# Substitutions in a nanobody designed against a DUF971 protein

The target was a DUF971 domain-containing protein from Luteibacter anthropi.

Target sequence: MSRPRPLDITLHQASRVLEVVFDNGERFRLPYEYLRVNSPSAEVQGHGPGQKVLVSGKRHVGISAVEPTGHYGVLLRFDDGHASGIFGWDTLHDLGRAYESAWPAYLAQLEEKGLSRE

Starting nanobody, numbered sequentially: QVQLQESGGGLVQAGGSLRLSCAASRSDSILHLVNWYRQPPGMQRELVATIFSPSVIKYADSVKGRFTISRDRARNTVYLQMNSLKPEDTGVYYCNADVWEPGEDDPDDYWGQGTQVTVSS

Folding the sequences together gives this model.
Amino acid sequence: MSRPRPLDITLHQASRVLEVVFDNGERFRLPYEYLRVNSPSAEVQGHGPGQKVLVSGKRHVGISAVEPTGHYGVLLRFDDGHASGIFGWDTLHDLGRAYESAWPAYLAQLEEKGLSRE
Amino acid sequence: QVQLQESGGGLVQAGGSLRLSCAASRSDSILHLVNWYRQPPGMQRELVATIFSPSVIKYADSVKGRFTISRDRARNTVYLQMNSLKPEDTGVYYCNADVWEPGEDDPDDYWGQGTQVTVSS
Repeated sequence: MSRPRPLDITLHQASRVLEVVFDNGERFRLPYEYLRVNSPSAEVQGHGPGQKVLVSGKRHVGISAVEPTGHYGVLLRFDDGHASGIFGWDTLHDLGRAYESAWPAYLAQLEEKGLSRE
Repeated sequence: QVQLQESGGGLVQAGGSLRLSCAASRSDSILHLVNWYRQPPGMQRELVATIFSPSVIKYADSVKGRFTISRDRARNTVYLQMNSLKPEDTGVYYCNADVWEPGEDDPDDYWGQGTQVTVSS
């Protein structure tokens, strides 16, 4: 089965939410913070399996630009200077479907390690 | 088979405006990522602007603030509004789009035939 492909991407700057609509009817509203802390960049994911960094302090991060990159994704330019993560269509879809479970898990990890979203 | 058709080119004086259009030959073909390229005389083709959605747009530095790319999904058409035109904007402008066909598989990359833009001083 082919992976769903996005039809539209919208930045909601007041609420700091990226909205993505896929051709299978799925619609996800993903906080900029969620995208930032799950960026596919080496800064966040590390250099190999199990090396993902628990990124904190991103509650108020903005996205200043969304730029098309190749045929299969976008570059998100965050206003904290992070612009090395290319979010492929499949990555956005996976993050969208994972949000309801991954977001509370992230918050629990911060609490466990005494870190703050601020 | 899908074909892309550019229109709106022509001769204009420096400081003038033109609006280019790019439309697919079939209304049921979904244009996904759409680019405008231009080829100046004697030079290589260069990217001018890209649109996926109103929030996902990129411009070449040389046209920022002067050109605006937009799309009308109902008409399956992409526009390039070119204001404050300069002689260096002269060239053949090409529409290029990723089109996803209902039959799945890889997206196909389509090019239009081009439309001439000539900016006189």

All structures and binding changes described here were computed, not measured.

## Candidate 1

The Thr50→Trp/Asp105→Glu variant was predicted to bind about as well as the starting nanobody, which remained the parent sequence. In CDR2, Trp50 lay against target Pro68, as threonine had, while Glu105 in CDR3 only grazed the target's N-terminus. The nanobody shifted, and its Phe52 traded target Pro6, Leu7 and Asp8 for Pro68 and Val74.

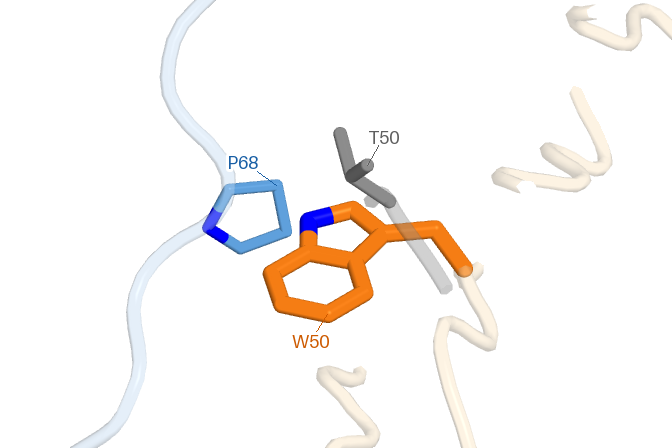
Thr50→Trp beside target Pro68, with the old side chain gray, the new one orange and target residues blue. Only one of the repeated predictions is pictured each time, with dashes for its possible hydrogen bonds; the text goes by what most predictions agree on, which may be fewer bonds.

## Candidate 2

With Val56→Thr/Ile57→Tyr in CDR2, binding was likely to be poorer, and no reliable complex emerged. Val56 had nestled among target Ile9, Val66 and Pro68, whereas Ile57 made little contact. Threonine matches valine in shape, but its hydroxyl may have suited that nonpolar patch badly.

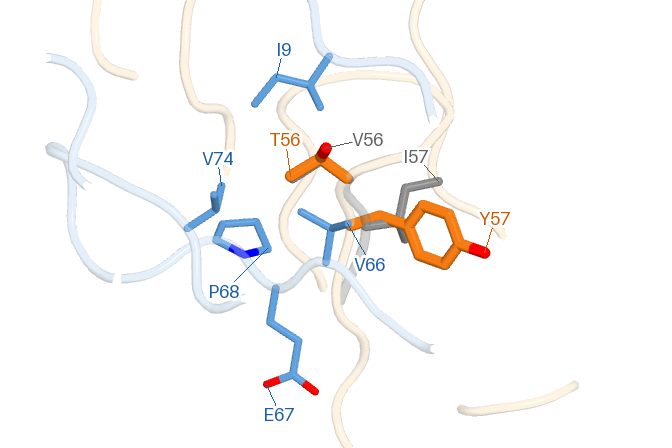
Val56→Thr/Ile57→Tyr near target Ile9, Val66 and Pro68.

## Candidate 3

Making His32→Leu/Phe52→His/Ser53→Arg sent predicted binding down, leaving the nanobody's placement uncertain. His32 in CDR1 and Ser53 in CDR2 had hydrogen-bonded to the target backbone at Pro6 and Ile9, respectively. Phe52 had covered target Pro6 through Ile9, plus Trp89. With all three changed together, no single cause could be identified.

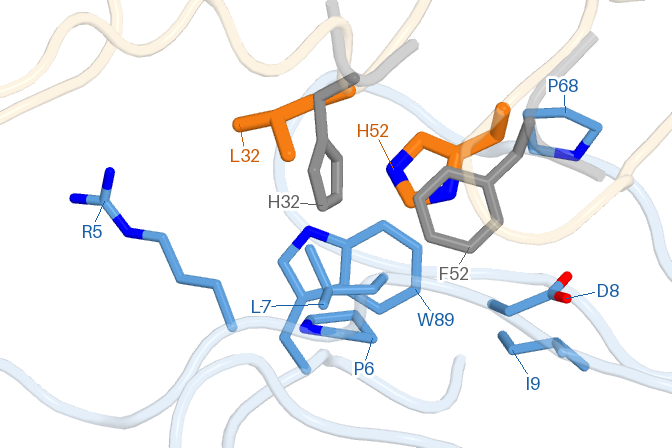
Phe52→His and His32→Leu, laid onto the earlier pose, near target Pro6, Ile9 and Trp89.

## Candidate 4

Following His32→Tyr/Ser55→Gly, modelled binding was reduced, with no convincing arrangement of the two proteins. Tyrosine may have been too large to reproduce histidine's bond to target Pro6. Ser55 had only skimmed the target around Leu11, but glycine could have loosened CDR2.

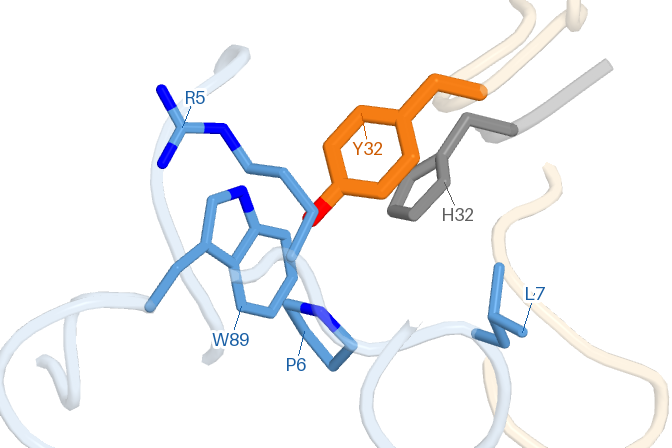
His32→Tyr near target Arg5, Pro6 and Trp89.

## Candidate 5

The Ser53→Asp/Pro54→Lys variant was predicted to bind worse and found no dependable binding position. Aspartate put a negative charge near target Asp8, where serine had bonded to the Ile9 backbone. Pro54 had made little contact, although its ring may have helped shape the CDR2 turn.

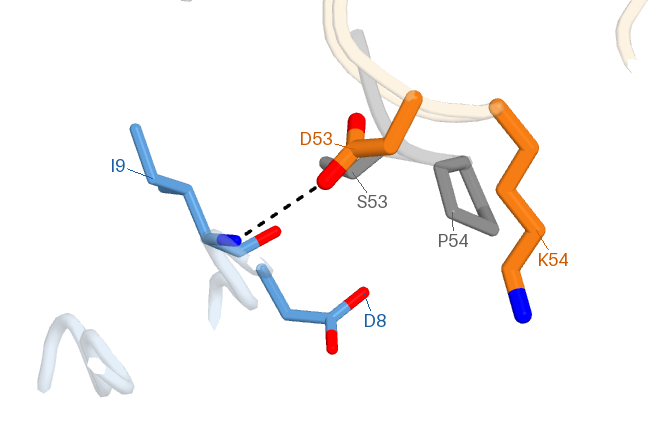
Ser53→Asp/Pro54→Lys beside target Asp8 and Ile9.

## Candidate 6

With Ser55→Asp/Trp100→Gln, binding was expected to be better, and this became the parent sequence. Where serine had merely brushed the target, Asp55 rested against target Leu11 and hydrogen-bonded to its backbone. A carboxylate is a good partner for an exposed backbone NH, which plausibly helped.

In CDR3, Gln100 gave up tryptophan's contacts with target Arg5 and Trp89. Elsewhere, nanobody Lys58 reached target Glu67, while His32 lost its bond to target Pro6.

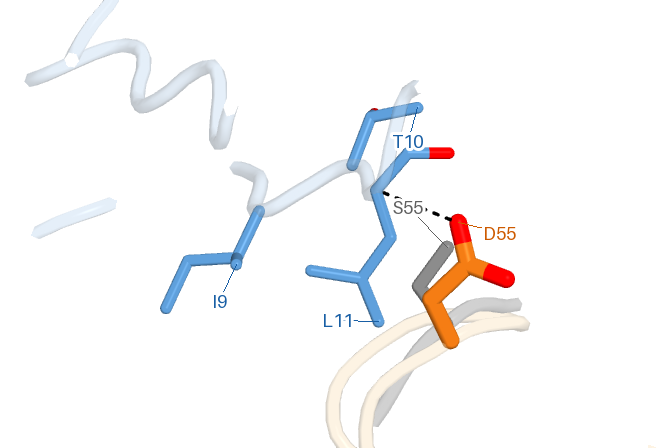
Ser55→Asp beside target Ile9, Thr10 and Leu11.

## Candidate 7

Introducing Ser53→Asn/Val56→Tyr/Asp105→Ser sent predicted binding sharply down, and no credible complex formed. Asp105 had only grazed target Ser2, so the CDR2 changes seemed likelier causes. Asparagine might not have fitted against the target's Ile9 backbone, and tyrosine might have overfilled valine's place beside target Val66 and Pro68.

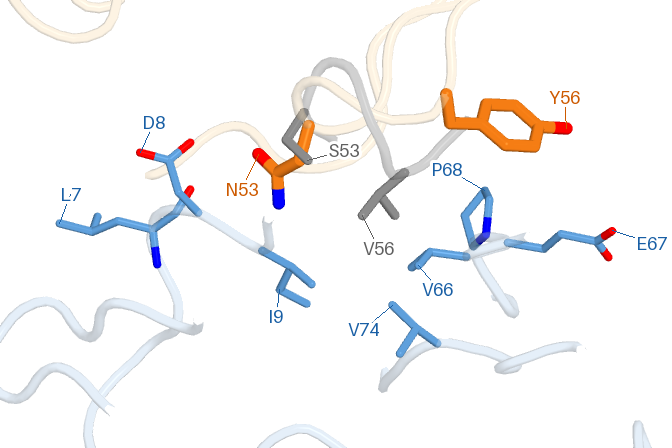
Val56→Tyr and Ser53→Asn near target Ile9, Val66 and Pro68.

## Candidate 8

Following His32→Tyr/Ser53→Tyr, modelled binding was greatly reduced, and the nanobody could not be placed reliably. In this parent, His32 leaned on target Arg5, and Ser53 still bonded to target Ile9. Two bulky rings may have kept the loops from approaching that strand.

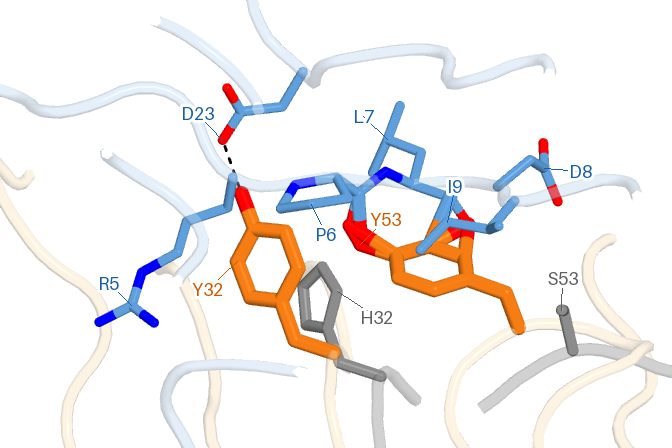
His32→Tyr/Ser53→Tyr near target Arg5, Asp8 and Ile9.

## Candidate 9

The Phe52→Tyr/Pro107→Phe variant was predicted to bind worse. Tyr52 gained a hydrogen bond to the target's Pro6 backbone and still touched Pro6 and Trp89, but lost Leu7, Asp8 and Ile9. In CDR3, Phe107 met target Arg5, as proline had. Broad contact along the strand was perhaps worth more than the added bond.

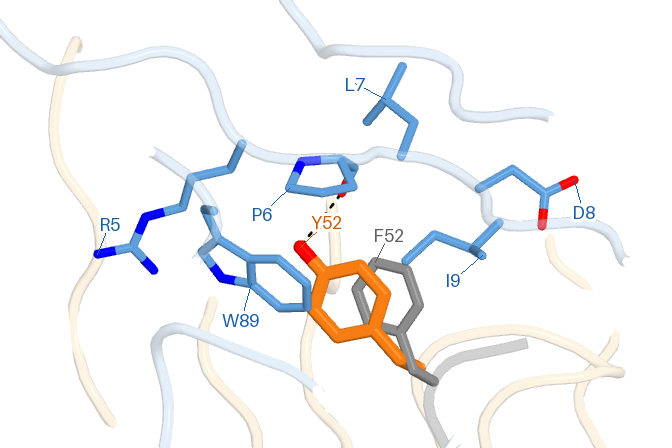
Phe52→Tyr near target Pro6 through Ile9 and Trp89.

## Candidate 10

With Leu33→Val/Asp55→Glu/Ile57→Tyr, binding was likely to be comparable, so the parent stayed. In CDR1, the shorter Val33 kept target His71 but lost Pro68, and nanobody Asp98 lost its hydrogen bond to that histidine. Glu55 preserved the bond to target Leu11 and also touched Thr10.

Tyr57 retained isoleucine's backbone-to-backbone bond with target Val66, which needs no particular side chain. That tolerance pointed toward Val56→Thr as the problem in candidate 2.

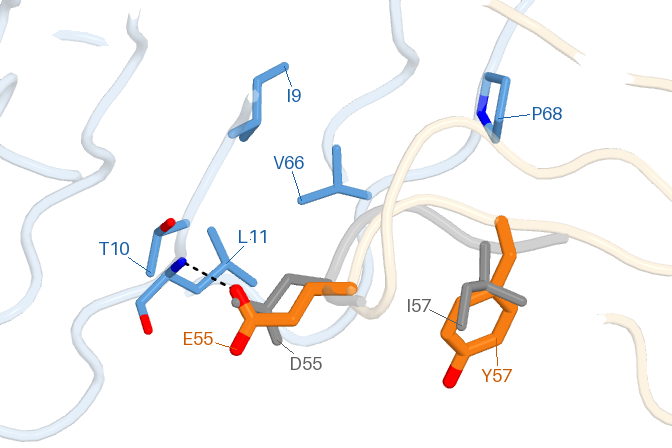
Asp55→Glu and Ile57→Tyr near target Thr10, Leu11 and Val66.

## Candidate 11

Making Ile30→Arg/Gln100→Phe sent predicted binding up, and both substitutions were carried forward. Neither isoleucine nor arginine at CDR1 position 30 held a steady contact. Phe100, unlike glutamine, settled against target Arg5 and Tyr72, both natural partners for an aromatic ring.

Nearby, the backbone of nanobody Asp105 hydrogen-bonded to target Arg5, Asp106 bonded to target Tyr72, and Pro107 moved from Arg5 to Tyr72. A better-seated CDR3 was the likeliest explanation.

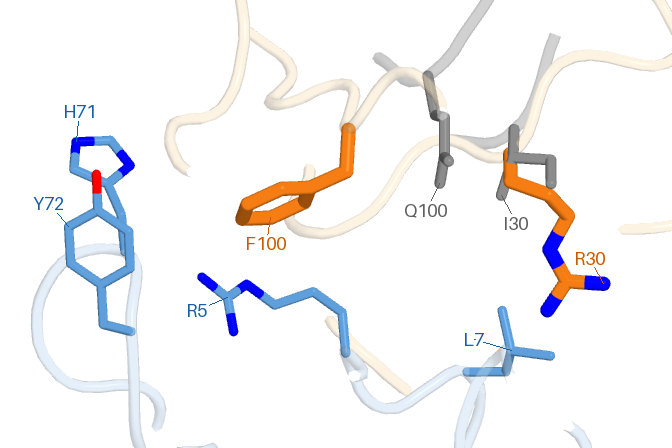
Gln100→Phe and Ile30→Arg, with the old binder laid onto the new pose, near target Arg5, Leu7 and Tyr72.

## Candidate 12

Following Arg30→Phe/Gly103→Thr, modelled binding was reduced. Phe30 gained contact with target Leu7, while Thr103 lost glycine's faint touch on target Ser2. CDR3 also lost Phe100's contact with target Tyr72 and the hydrogen bonds from Asp105 and Asp106. Threonine may have restricted a bend that glycine allowed.

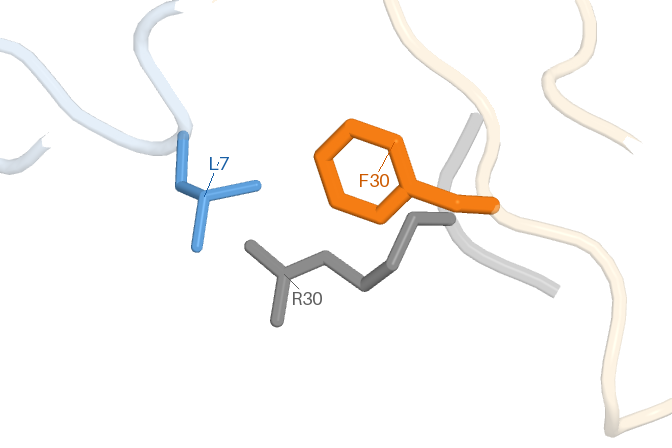
Arg30→Phe beside target Leu7.

## Candidate 13

The Arg30→Ser/Phe52→Met/Val56→Tyr variant was predicted to bind far worse, with no trustworthy docking. Arg30 had no steady partner, but the other substitutions altered both hydrophobic CDR2 residues touching target Ile9. Flexible methionine may have been a poor substitute for a flat ring, and tyrosine may again have crowded position 56.

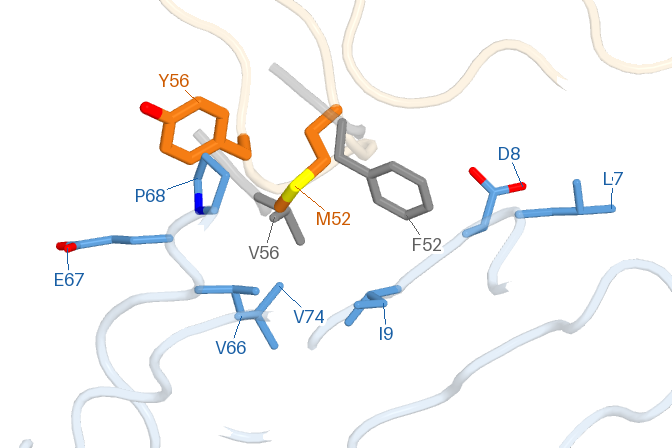
Phe52→Met and Val56→Tyr near target Leu7, Ile9, Val66 and Pro68.

## Candidate 14

With Phe100→Leu/Asp106→Gly/Pro107→Lys, binding was expected to be poorer. The original CDR3 trio had engaged target Arg5, His71 and Tyr72; the replacements hardly reached the target. Lysine also brought a positive charge near target Arg5. Farther away, nanobody Leu33, Ile57 and Lys58 lost contacts with target Val66 through Pro68, suggesting that the disturbance had spread.

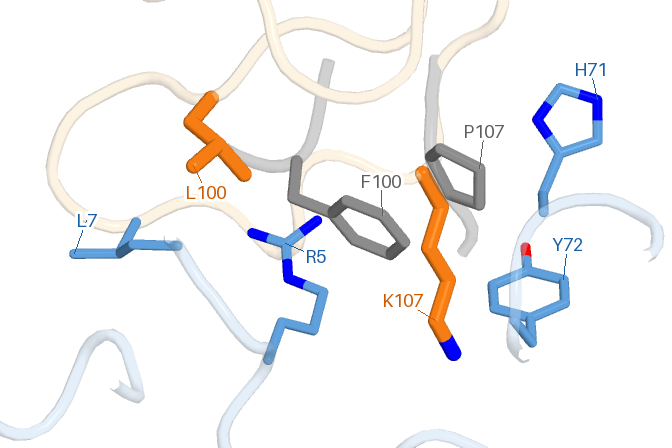
Phe100→Leu and Pro107→Lys near target Arg5, His71 and Tyr72.

## Candidate 15

Introducing Arg30→Tyr/Asp55→Leu sent predicted binding steeply down and left the complex poorly defined. Arg30 had no stable contact to lose. Leucine resembles aspartate in size, but its side chain cannot hydrogen-bond to the target's Leu11 backbone, making position 55 the stronger suspect.

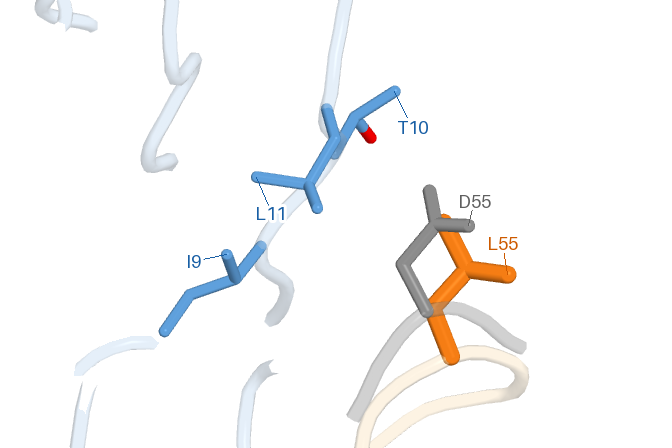
Asp55→Leu beside target Ile9, Thr10 and Leu11.

## Candidate 16

Following Val56→Met/Asp105→Ser, modelled binding was greatly reduced, with no reliable placement. Asp105 had bonded to target Arg5 through its backbone, which serine could in principle also do. Methionine kept position 56 nonpolar but may have been too long for the space among target Ile9, Val66 and Pro68.

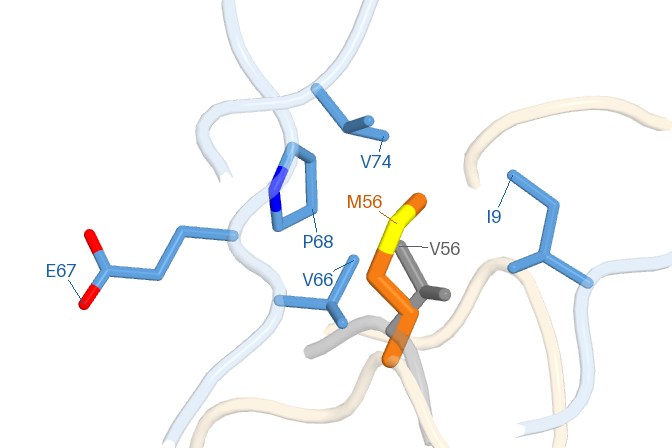
Val56→Met near target Ile9, Val66 and Pro68.

## Candidate 17

The His32→Val/Thr50→Ala/Glu104→Asp variant was predicted to bind far better and became the parent sequence. His32 had bonded to target Pro6 and touched Trp89; the compact, nonpolar Val32 lay against target Leu7 instead. Ala50 kept threonine's contact with target Pro68, and Asp104 lost glutamate's glancing touch on target Ser2.

Nanobody Arg30 now hydrogen-bonded to the target's Leu7 backbone, Asn96 bonded to target His71, and Phe52 regained target Trp89. Phe100 moved to target Leu7 and Asp23, and the CDR3 bonds gained in candidate 11 disappeared. Smaller side chains may have allowed a closer fit, though no substitution was tested alone.

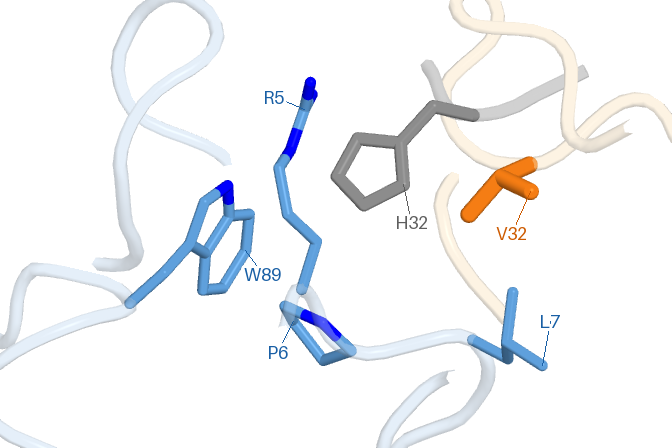
His32→Val near target Pro6, Leu7 and Trp89.

## What the target wants from a binder

Candidate 17 was the best design overall, with a confidently modelled interface and much stronger predicted binding than the start. It carried Ile30→Arg/His32→Val/Thr50→Ala/Ser55→Asp/Trp100→Phe/Glu104→Asp.

Final sequence: QVQLQESGGGLVQAGGSLRLSCAASRSDSRLVLVNWYRQPPGMQRELVAAIFSPDVIKYADSVKGRFTISRDRARNTVYLQMNSLKPEDTGVYYCNADVFEPGDDDPDDYWGQGTQVTVSS

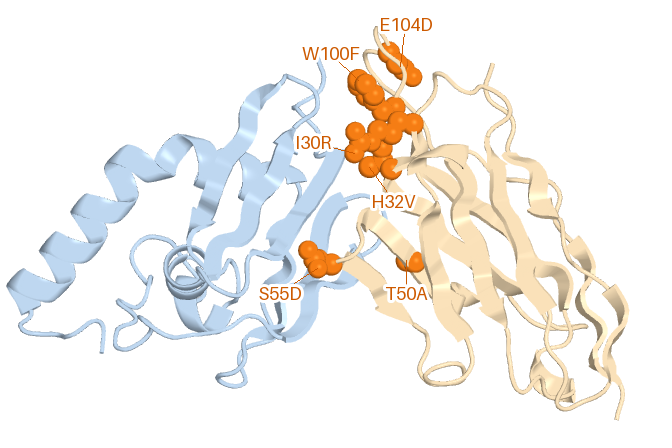
The final complex, with the target pale blue, the nanobody pale orange and side chains that differ from the start as orange spheres.

The predictions favored an interface centered on CDR2. Phe52 covered target Pro6 through Ile9 and Trp89, while compact Val56 fitted among target Ile9, Val66 and Pro68. Small, polar Ser53 bonded to the target backbone at Ile9, and aspartate or glutamate at 55 did so at Leu11. Position 57 bonded through its backbone and accepted isoleucine or tyrosine.

Around that core, the favored design placed Arg30, Val32 and Phe100 at target Leu7, Ala50 at Pro68, and Leu33, Asn96 and Asp98 at His71. CDR3's hydrogen bonds to target Arg5 and Tyr72 appeared dispensable.

The predictions argued against replacing Phe52, Ser53 or Val56, putting tyrosine at 32, or putting leucine at 55. Every candidate doing so fared worse, although each also carried other substitutions, so these cautions remain inferences.